# Designing a minibinder against the methyltransferase RlmB

The binder covers a patch of RlmB, a bacterial 23S rRNA methyltransferase, made up of a helix rich in lysine, arginine and leucine, a nearby strand and its flanking loops, and part of another charged helix.

Target sequence: MIRERKSKKERRAERDQAMLRYTKQRQRNLLAKSGVHEFIVVLDHMKAGFNVAKIFRSAEAFGAHEVHLVNIGPFDPAPGKGAFKKVPARFFDNFDQSYRELTKRGYQIVKLEGGCKRLLTNFRMDSKIAFVLGHEEWGHSFKEEDYPEILSVSIPQFGQVESLNVSVAASIVMYEYVRQHQGPV

Starting binder, 67 residues: DDDDDDDDDDDDDEFFDYIHQETIKRAIEMIKKGSDKEEIRTLLERMEQNFTNPEFQRIAKYILRNL

This is the structural model for those sequences.
């Protein structure tokens, strides 16, 4: 049997359906209610791929207040299993817009990156904290010197792999927040 | 499981108008109940940025300016 190949017309129809799915879920997101915790996850110019959807899934599970999407285009939300409809999303054209919003609301802002002296395991999180996660290849979209109040924090790594997948890193950070703020179980 | 939602809707304009109406109703209910102003403001800003119907967009903007 010949392996079936999708035509140009079929691939366009699939993209149109994925776009409609994104548009509908983005509209339904207007009805989303914040989770039980006050932390915010900031996705800074990340690839508009399945990692975004996976991060929404973790954000929903860990009770995030909201997610900021900074300069991130439409993505297929299907891998998130409906989470994009359930965690309030804010869309910003650039990081400075998200930063001003967070500062106005009194948020502690930290960015996650490798090789920092400050380790996640030794870092005390405010209840109102925002975690900034950057592009998988290019890091954060802003210069550190323009935002001297943003602290850099690392997840400790003991292996030889260069970096954790960004959706995995996000889940680790969110779990640490819950560990610090859940109280006795 | 995300398949249980409105993905099968044949009239997308009707679906979008429904969401816009429900979001405005929630904003009004939050205002009447004296909900936290910051939560009302963030909802209204999300509405203004994301509504596709210009009339609802104008309503959200008006409420936001008078908040």
């Amino acid at each position: 049997m010949i392996r079936e190949r999708k035509s140009k017309k079929e691939r366009r129809a699939e993209r149109d359906q994925a776009m409609l799915r994104y548009t509908k879920q983005r509209q339904r997101n207007l009805l989303a209610k914040s989770g039980v915790h006050e932390f915010i996850v900031v996705l800074d110019h990340m690839k508009a791929g399945f990692n975004v959807a996976k991060i929404f899934r973790s954000a929903e599970a860990f009770g995030a207040h909201e997610v900021h999407l900074v300069n991130i285009g439409p993505f297929d939300p299907a891998p998130g299993k409906g989470a994009f409809k359930k965690v309030p999303a804010r869309f910003f054209d650039n990081f400075d817009q998200s930063y001003r919003e967070l500062t106005k609301r009194g948020y502690q802002i930290v960015k996650l990156e490798g090789g920092c002296k400050r380790l996640l395991t030794n870092f005390r999180m405010d209840s109102k904290i925002a975690f900034v996660l950057g592009h998988e290849e290019w890091g954060h979209s802003f210069k550190e010197e323009d935002y001297p109040e943003i602290l850099s924090v690392s997840i400790p790594q003991f292996g030889q792999v260069e970096s954790l997948n960004v959706s995995v890193a996000a889940s680790i950070v969110m779990y640490e927040y819950v560990r610090q703020h859940q109280g006795p179980v | 499981d995300d398949d249980d939602d409105d993905d099968d809707d044949d009239d997308d304009d009707e679906f979008f108008d429904y969401i816009h109406q429900e979001t405005i109703k929630r904003a009004i209910e939050m205002i009447k109940k004296g909900s936290d102003k910051e939560e009302i403001r963030t909802l209204l800003e999300r509405m203004e940025q994301n509504f596709t119907n210009p009339e609802f967009q104008r309503i959200a903007k008006y409420i936001l300016r008078n908040l």

All structures here are predicted, and every change in binding is a computer model's assessment of them, not a measurement. Each design mutates the template, meaning the best binder so far. Mutated positions always belong to the binder.

## Design 1: position 50

Glutamate goes in place of Asn50, which hydrogen-bonds to the target's Arg26 and Gln27 and rests against its Leu30. The mutation is predicted to strengthen binding, and this becomes the template.

Glu50 keeps all three partners and forms a salt bridge with Arg26. Pairing that positive charge probably explains the gain, although salt bridges elsewhere also shift.

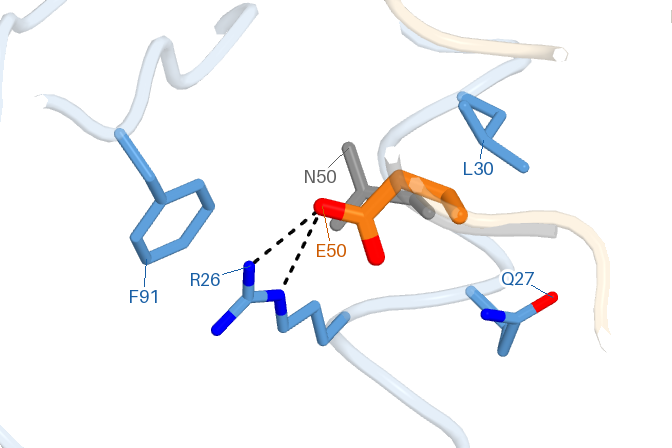
Glutamate (orange) in place of Asn50 (gray), with target Arg26, Gln27 and Leu30 in blue. The close-ups each come from a single predicted structure, whose polar contacts are dashed; the discussion ignores those that don't recur across predictions.

## Design 2: positions 4 and 15

This design has glutamate in place of Asp4, which pairs with target Lys85, and arginine in place of Phe15, which lies against target Lys24 and Arg28. Predicted binding is reduced.

No reliable bound structure emerges. Arginine may be repelled by its two positive neighbors, but neither mutation is isolated.

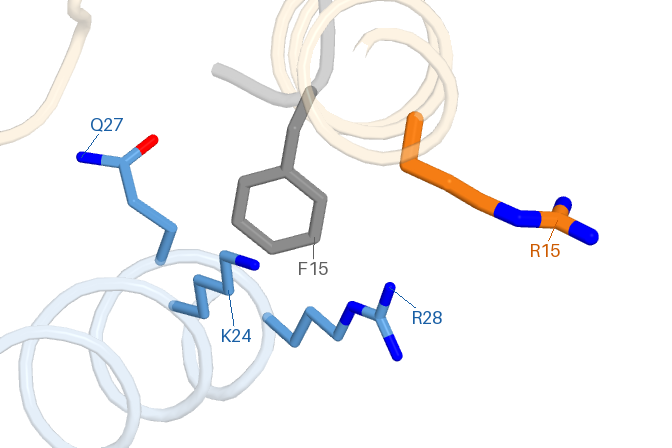
Arginine in place of Phe15, with target Lys24, Gln27 and Arg28.

## Design 3: positions 4, 38 and 51

Serine goes in place of Asp4, lysine in place of Glu38, and isoleucine in place of Phe51. The old residues respectively pair with target Lys85, graze Lys104 and pack against Leu30. The design comes out behind in the prediction.

Ser4 and Ile51 make no lasting contact, while Lys38 brings positive charge near target Lys104. Any of these could contribute.

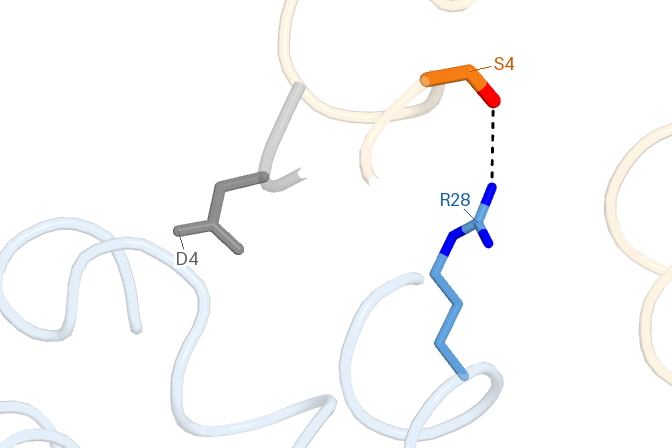
Serine in place of Asp4, with target Arg28 and the old binder overlaid on the new pose.

## Design 4: positions 5, 15 and 42

Here serine stands in place of Asp5, glutamine in place of Phe15, and tryptophan in place of Thr42. Asp5 brushes target Arg28, Phe15 covers Lys24 and Arg28, and Thr42 meets Arg90. Predicted binding is sharply reduced.

The model cannot place this binder with confidence. Lost nonpolar packing at 15 and crowding at 42 are both possible causes.

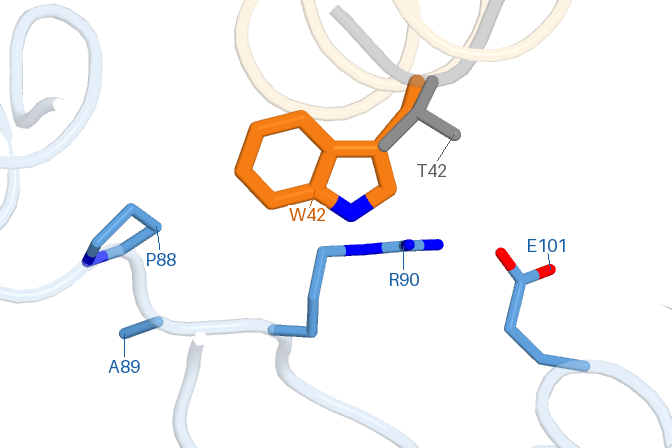
Tryptophan in place of Thr42, overlaid on the earlier pose, with target Pro88, Ala89, Arg90 and Glu101.

## Design 5: positions 4 and 15

Glutamate in place of Asp4, the partner of target Lys85, now accompanies leucine in place of Phe15, which contacts target Lys24 and Arg28. Together they are predicted to weaken binding greatly.

Both mutations are chemically mild, and the pose is too uncertain to explain the loss.

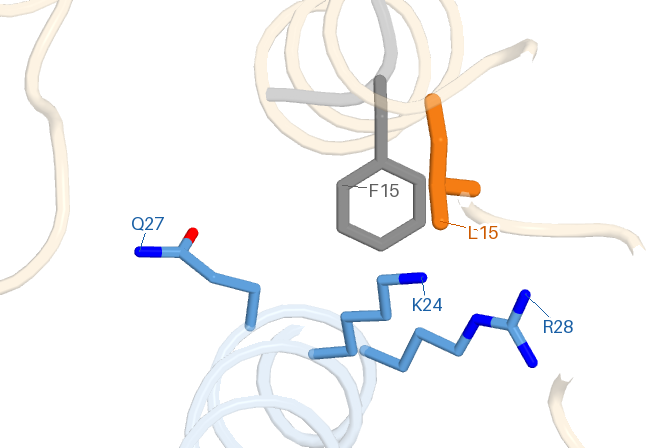
Leucine in place of Phe15, with target Lys24, Gln27 and Arg28.

## Design 6: position 42

Valine goes in place of Thr42, which sits against target Arg90. The design comes out ahead in the prediction and becomes the template.

Valine keeps the contact and the branched shape, exchanging a hydroxyl for a methyl that probably suits arginine's hydrocarbon stem better. Nearby, the binder's Arg41 and Glu45 regain salt bridges, lost in design 1, to target Glu101 and Arg90 respectively.

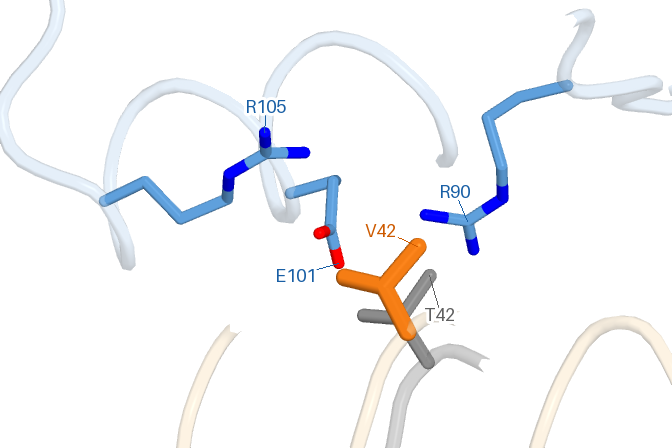
Valine in place of Thr42, with target Arg90, Glu101 and Arg105.

## Design 7: position 50

Next is valine in place of Glu50, which pairs with target Arg26 and also contacts Gln27 and Leu30. Predicted binding is greatly reduced.

Valine touches the same residues but loses the salt bridge and hydrogen bond. The binder's His20 and Arg26 also lose hydrogen bonds to the target. Packing alone seems insufficient here.

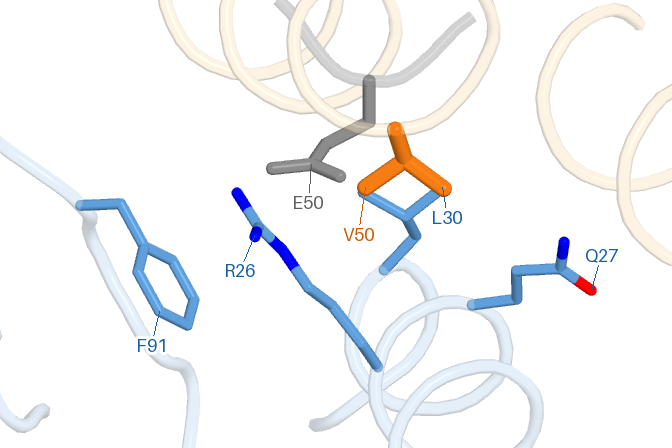
Valine in place of Glu50, with target Arg26, Gln27 and Leu30.

## Design 8: position 15

The only mutation is leucine in place of Phe15, the residue lying across target Lys24 and Arg28. Predicted binding is essentially unchanged, so the template stays.

Leucine covers both residues, suggesting that their hydrocarbon stems need a nonpolar partner but not necessarily a ring. The loss in design 5 may therefore reflect the combination or the earlier template.

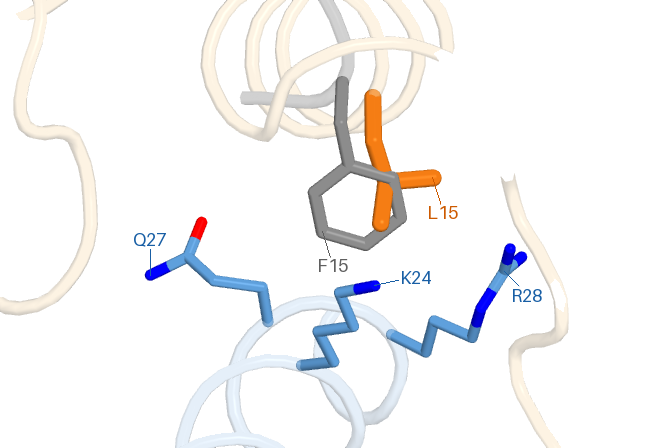
Leucine in place of Phe15, with target Lys24, Gln27 and Arg28.

## Design 9: positions 35 and 38

Alanine goes in place of Ser35, which has no regular target contact, and aspartate in place of Glu38, which skims target Lys104 and Arg105. Predicted binding is improved, and both mutations enter the template.

Ala35 remains out of contact, while Asp38 settles against target Arg105. The binder's Asp7, Glu39 and Glu50 gain hydrogen bonds to target Lys24, His65 and Gln27 respectively. The shorter acid may fit better, though its share cannot be separated from alanine's.

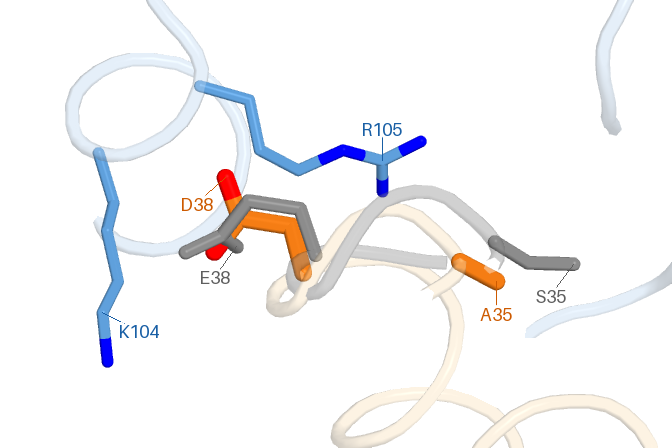
Aspartate in place of Glu38 and alanine in place of Ser35, with target Lys104 and Arg105.

## Design 10: position 4

Glutamate goes in place of Asp4, which has no persistent target contact in this template. The prediction comes out about level, and the template stands.

Glu4 finds no partner either. The binder's Asp7 loses its bonds to target Lys24 and Arg28 at little apparent cost, suggesting a loosely held acidic tail.

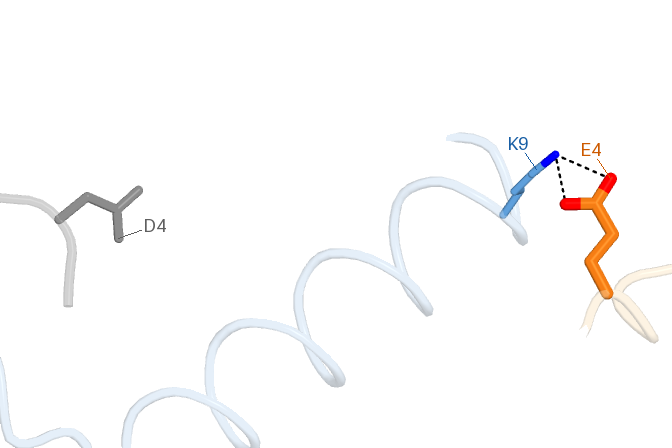
Glutamate in place of Asp4, with target Lys9 and the old binder overlaid on the new pose.

## Design 11: positions 5, 8 and 50

This design carries glutamate in place of both Asp5 and Asp8, and asparagine in place of Glu50. Asp5 pairs with target Lys85, Asp8 lightly touches Gln17, Leu20 and Lys24, and Glu50 pairs with Arg26. The set is predicted to weaken binding.

Glu5 loses its partner, Glu8 only grazes target Lys24, and Asn50 offers target Arg26 just a hydrogen bond. Undoing design 1 is a likely cause, though the tail may contribute.

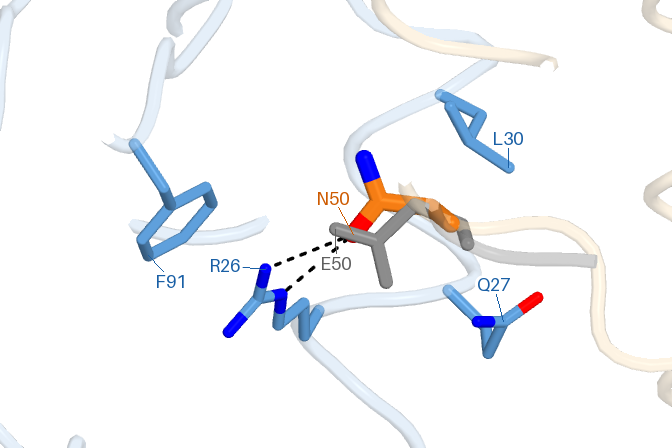
Asparagine in place of Glu50, with target Arg26, Gln27 and Leu30.

## Design 12: positions 15 and 19

Methionine goes in place of Phe15, which covers target Lys24 and Arg28, and alanine in place of Ile19, which nestles among target Gln27, Arg28 and Leu30. The design falls far behind in the prediction.

Met15 retains only Arg28, and Ala19 reaches only Leu31. Two binder hydrogen bonds to target Gln27 also disappear. Together the mutations probably hollow out the packing between the helices.

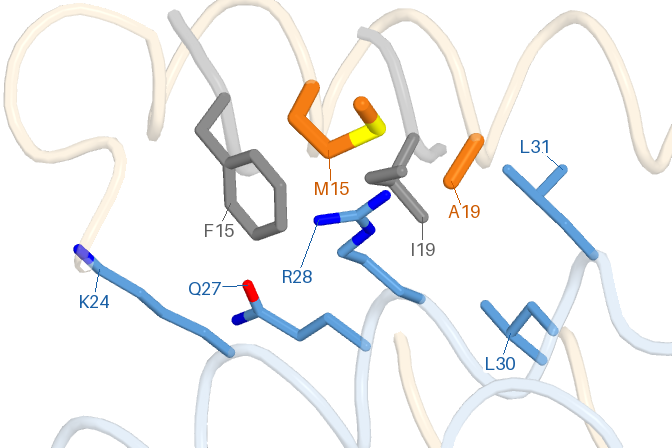
Alanine in place of Ile19 and methionine in place of Phe15, with target Lys24, Gln27, Arg28, Leu30 and Leu31.

## Design 13: positions 6 and 16

Leucine stands in place of Asp6, currently without a stable partner, and glutamine in place of Phe16, which lies against target Thr23 and Gln27. Predicted binding is much reduced.

Leu6 merely brushes target Lys24, and Gln16 scarcely reaches Gln27. Losing the ring's packing is a plausible cause, but the tail's bonds through Asp7 vanish too.

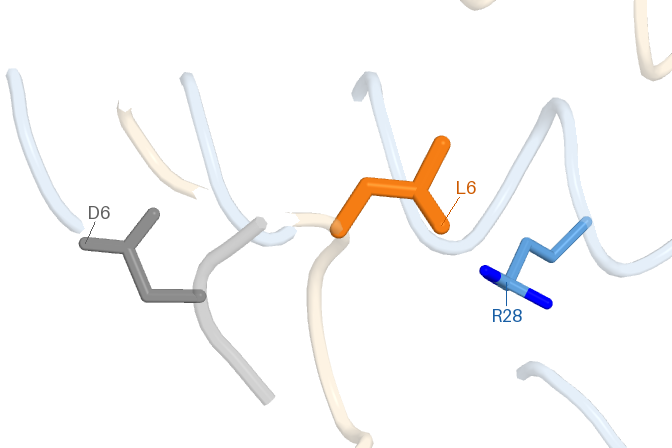
Leucine in place of Asp6, with target Arg28 and the old binder overlaid on the new pose.

## Design 14: position 41

Tryptophan goes in place of Arg41, which pairs with target Glu101 while lying near the positive Arg90 and Lys104. The mutation is predicted to weaken binding.

Trp41 makes no consistent contact, and the binder's Glu39 loses its hydrogen bond to target His65. The salt bridge apparently outweighs any repulsion from nearby positive charges.

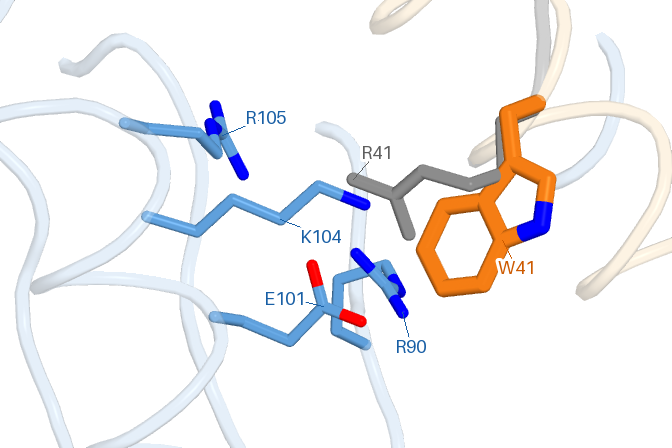
Tryptophan in place of Arg41, with target Arg90, Glu101, Lys104 and Arg105.

## Design 15: positions 20, 58 and 63

Glutamate goes in place of both His20 and Arg58, and tyrosine in place of Ile63. Only His20 engages the target, hydrogen-bonding to Gln27. The design comes out ahead in the prediction and becomes the template.

Glu20 only grazes Gln27, Glu50 loses its hydrogen bond there, and positions 58 and 63 stay out of contact. The contacts do not explain the gain, though extra negative charge may suit this basic surface.

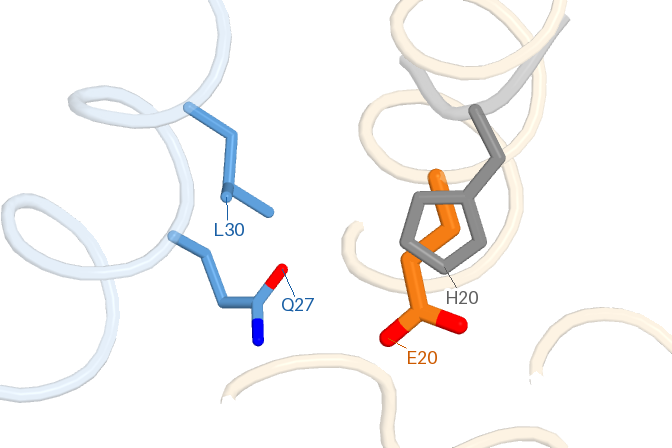
Glutamate in place of His20, with target Gln27 and Leu30.

## The resulting binder

Design 15 is the best overall, with a confidently modelled interface and predicted binding far better than the starting binder's. It carries Glu20, Ala35, Asp38, Val42, Glu50, Glu58 and Tyr63.

Final sequence: DDDDDDDDDDDDDEFFDYIEQETIKRAIEMIKKGADKDEIRVLLERMEQEFTNPEFQEIAKYYLRNL

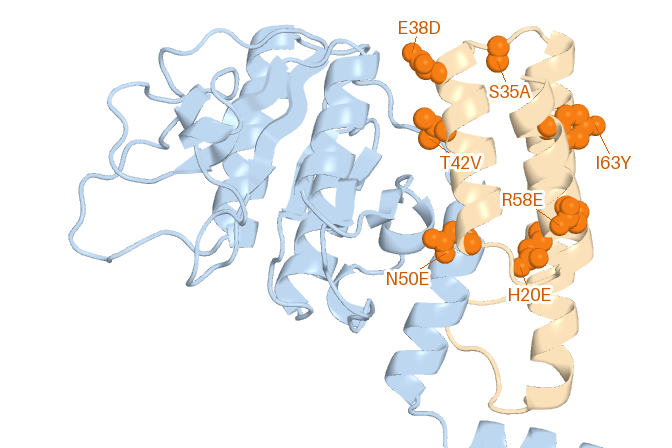
The final complex, with the target pale blue, the binder pale orange and side chains that differ from the start as orange spheres.

## What this target wants

On the binder's first helix, the predictions favor sizable nonpolar side chains at 15, 16 and 19, against target Lys24, Gln27, Arg28 and Leu30. Leucine can serve at 15; the evidence for 16 and 19 comes only from combined mutations.

On the second helix, they favor glutamate at 50 for target Arg26, arginine at 41 for target Glu101, and compact valine at 42 against target Arg90. Aspartate at 38, beside target Arg105, is favored less certainly. The binder's Arg26, Glu45 and Arg46 also make polar contacts, but are never varied.

The predictions argue against removing the charge at 41 or 50 and, more tentatively, against shrinking or polarizing the first helix's nonpolar face. Even on this largely positive surface, each charge should be matched to its local partner.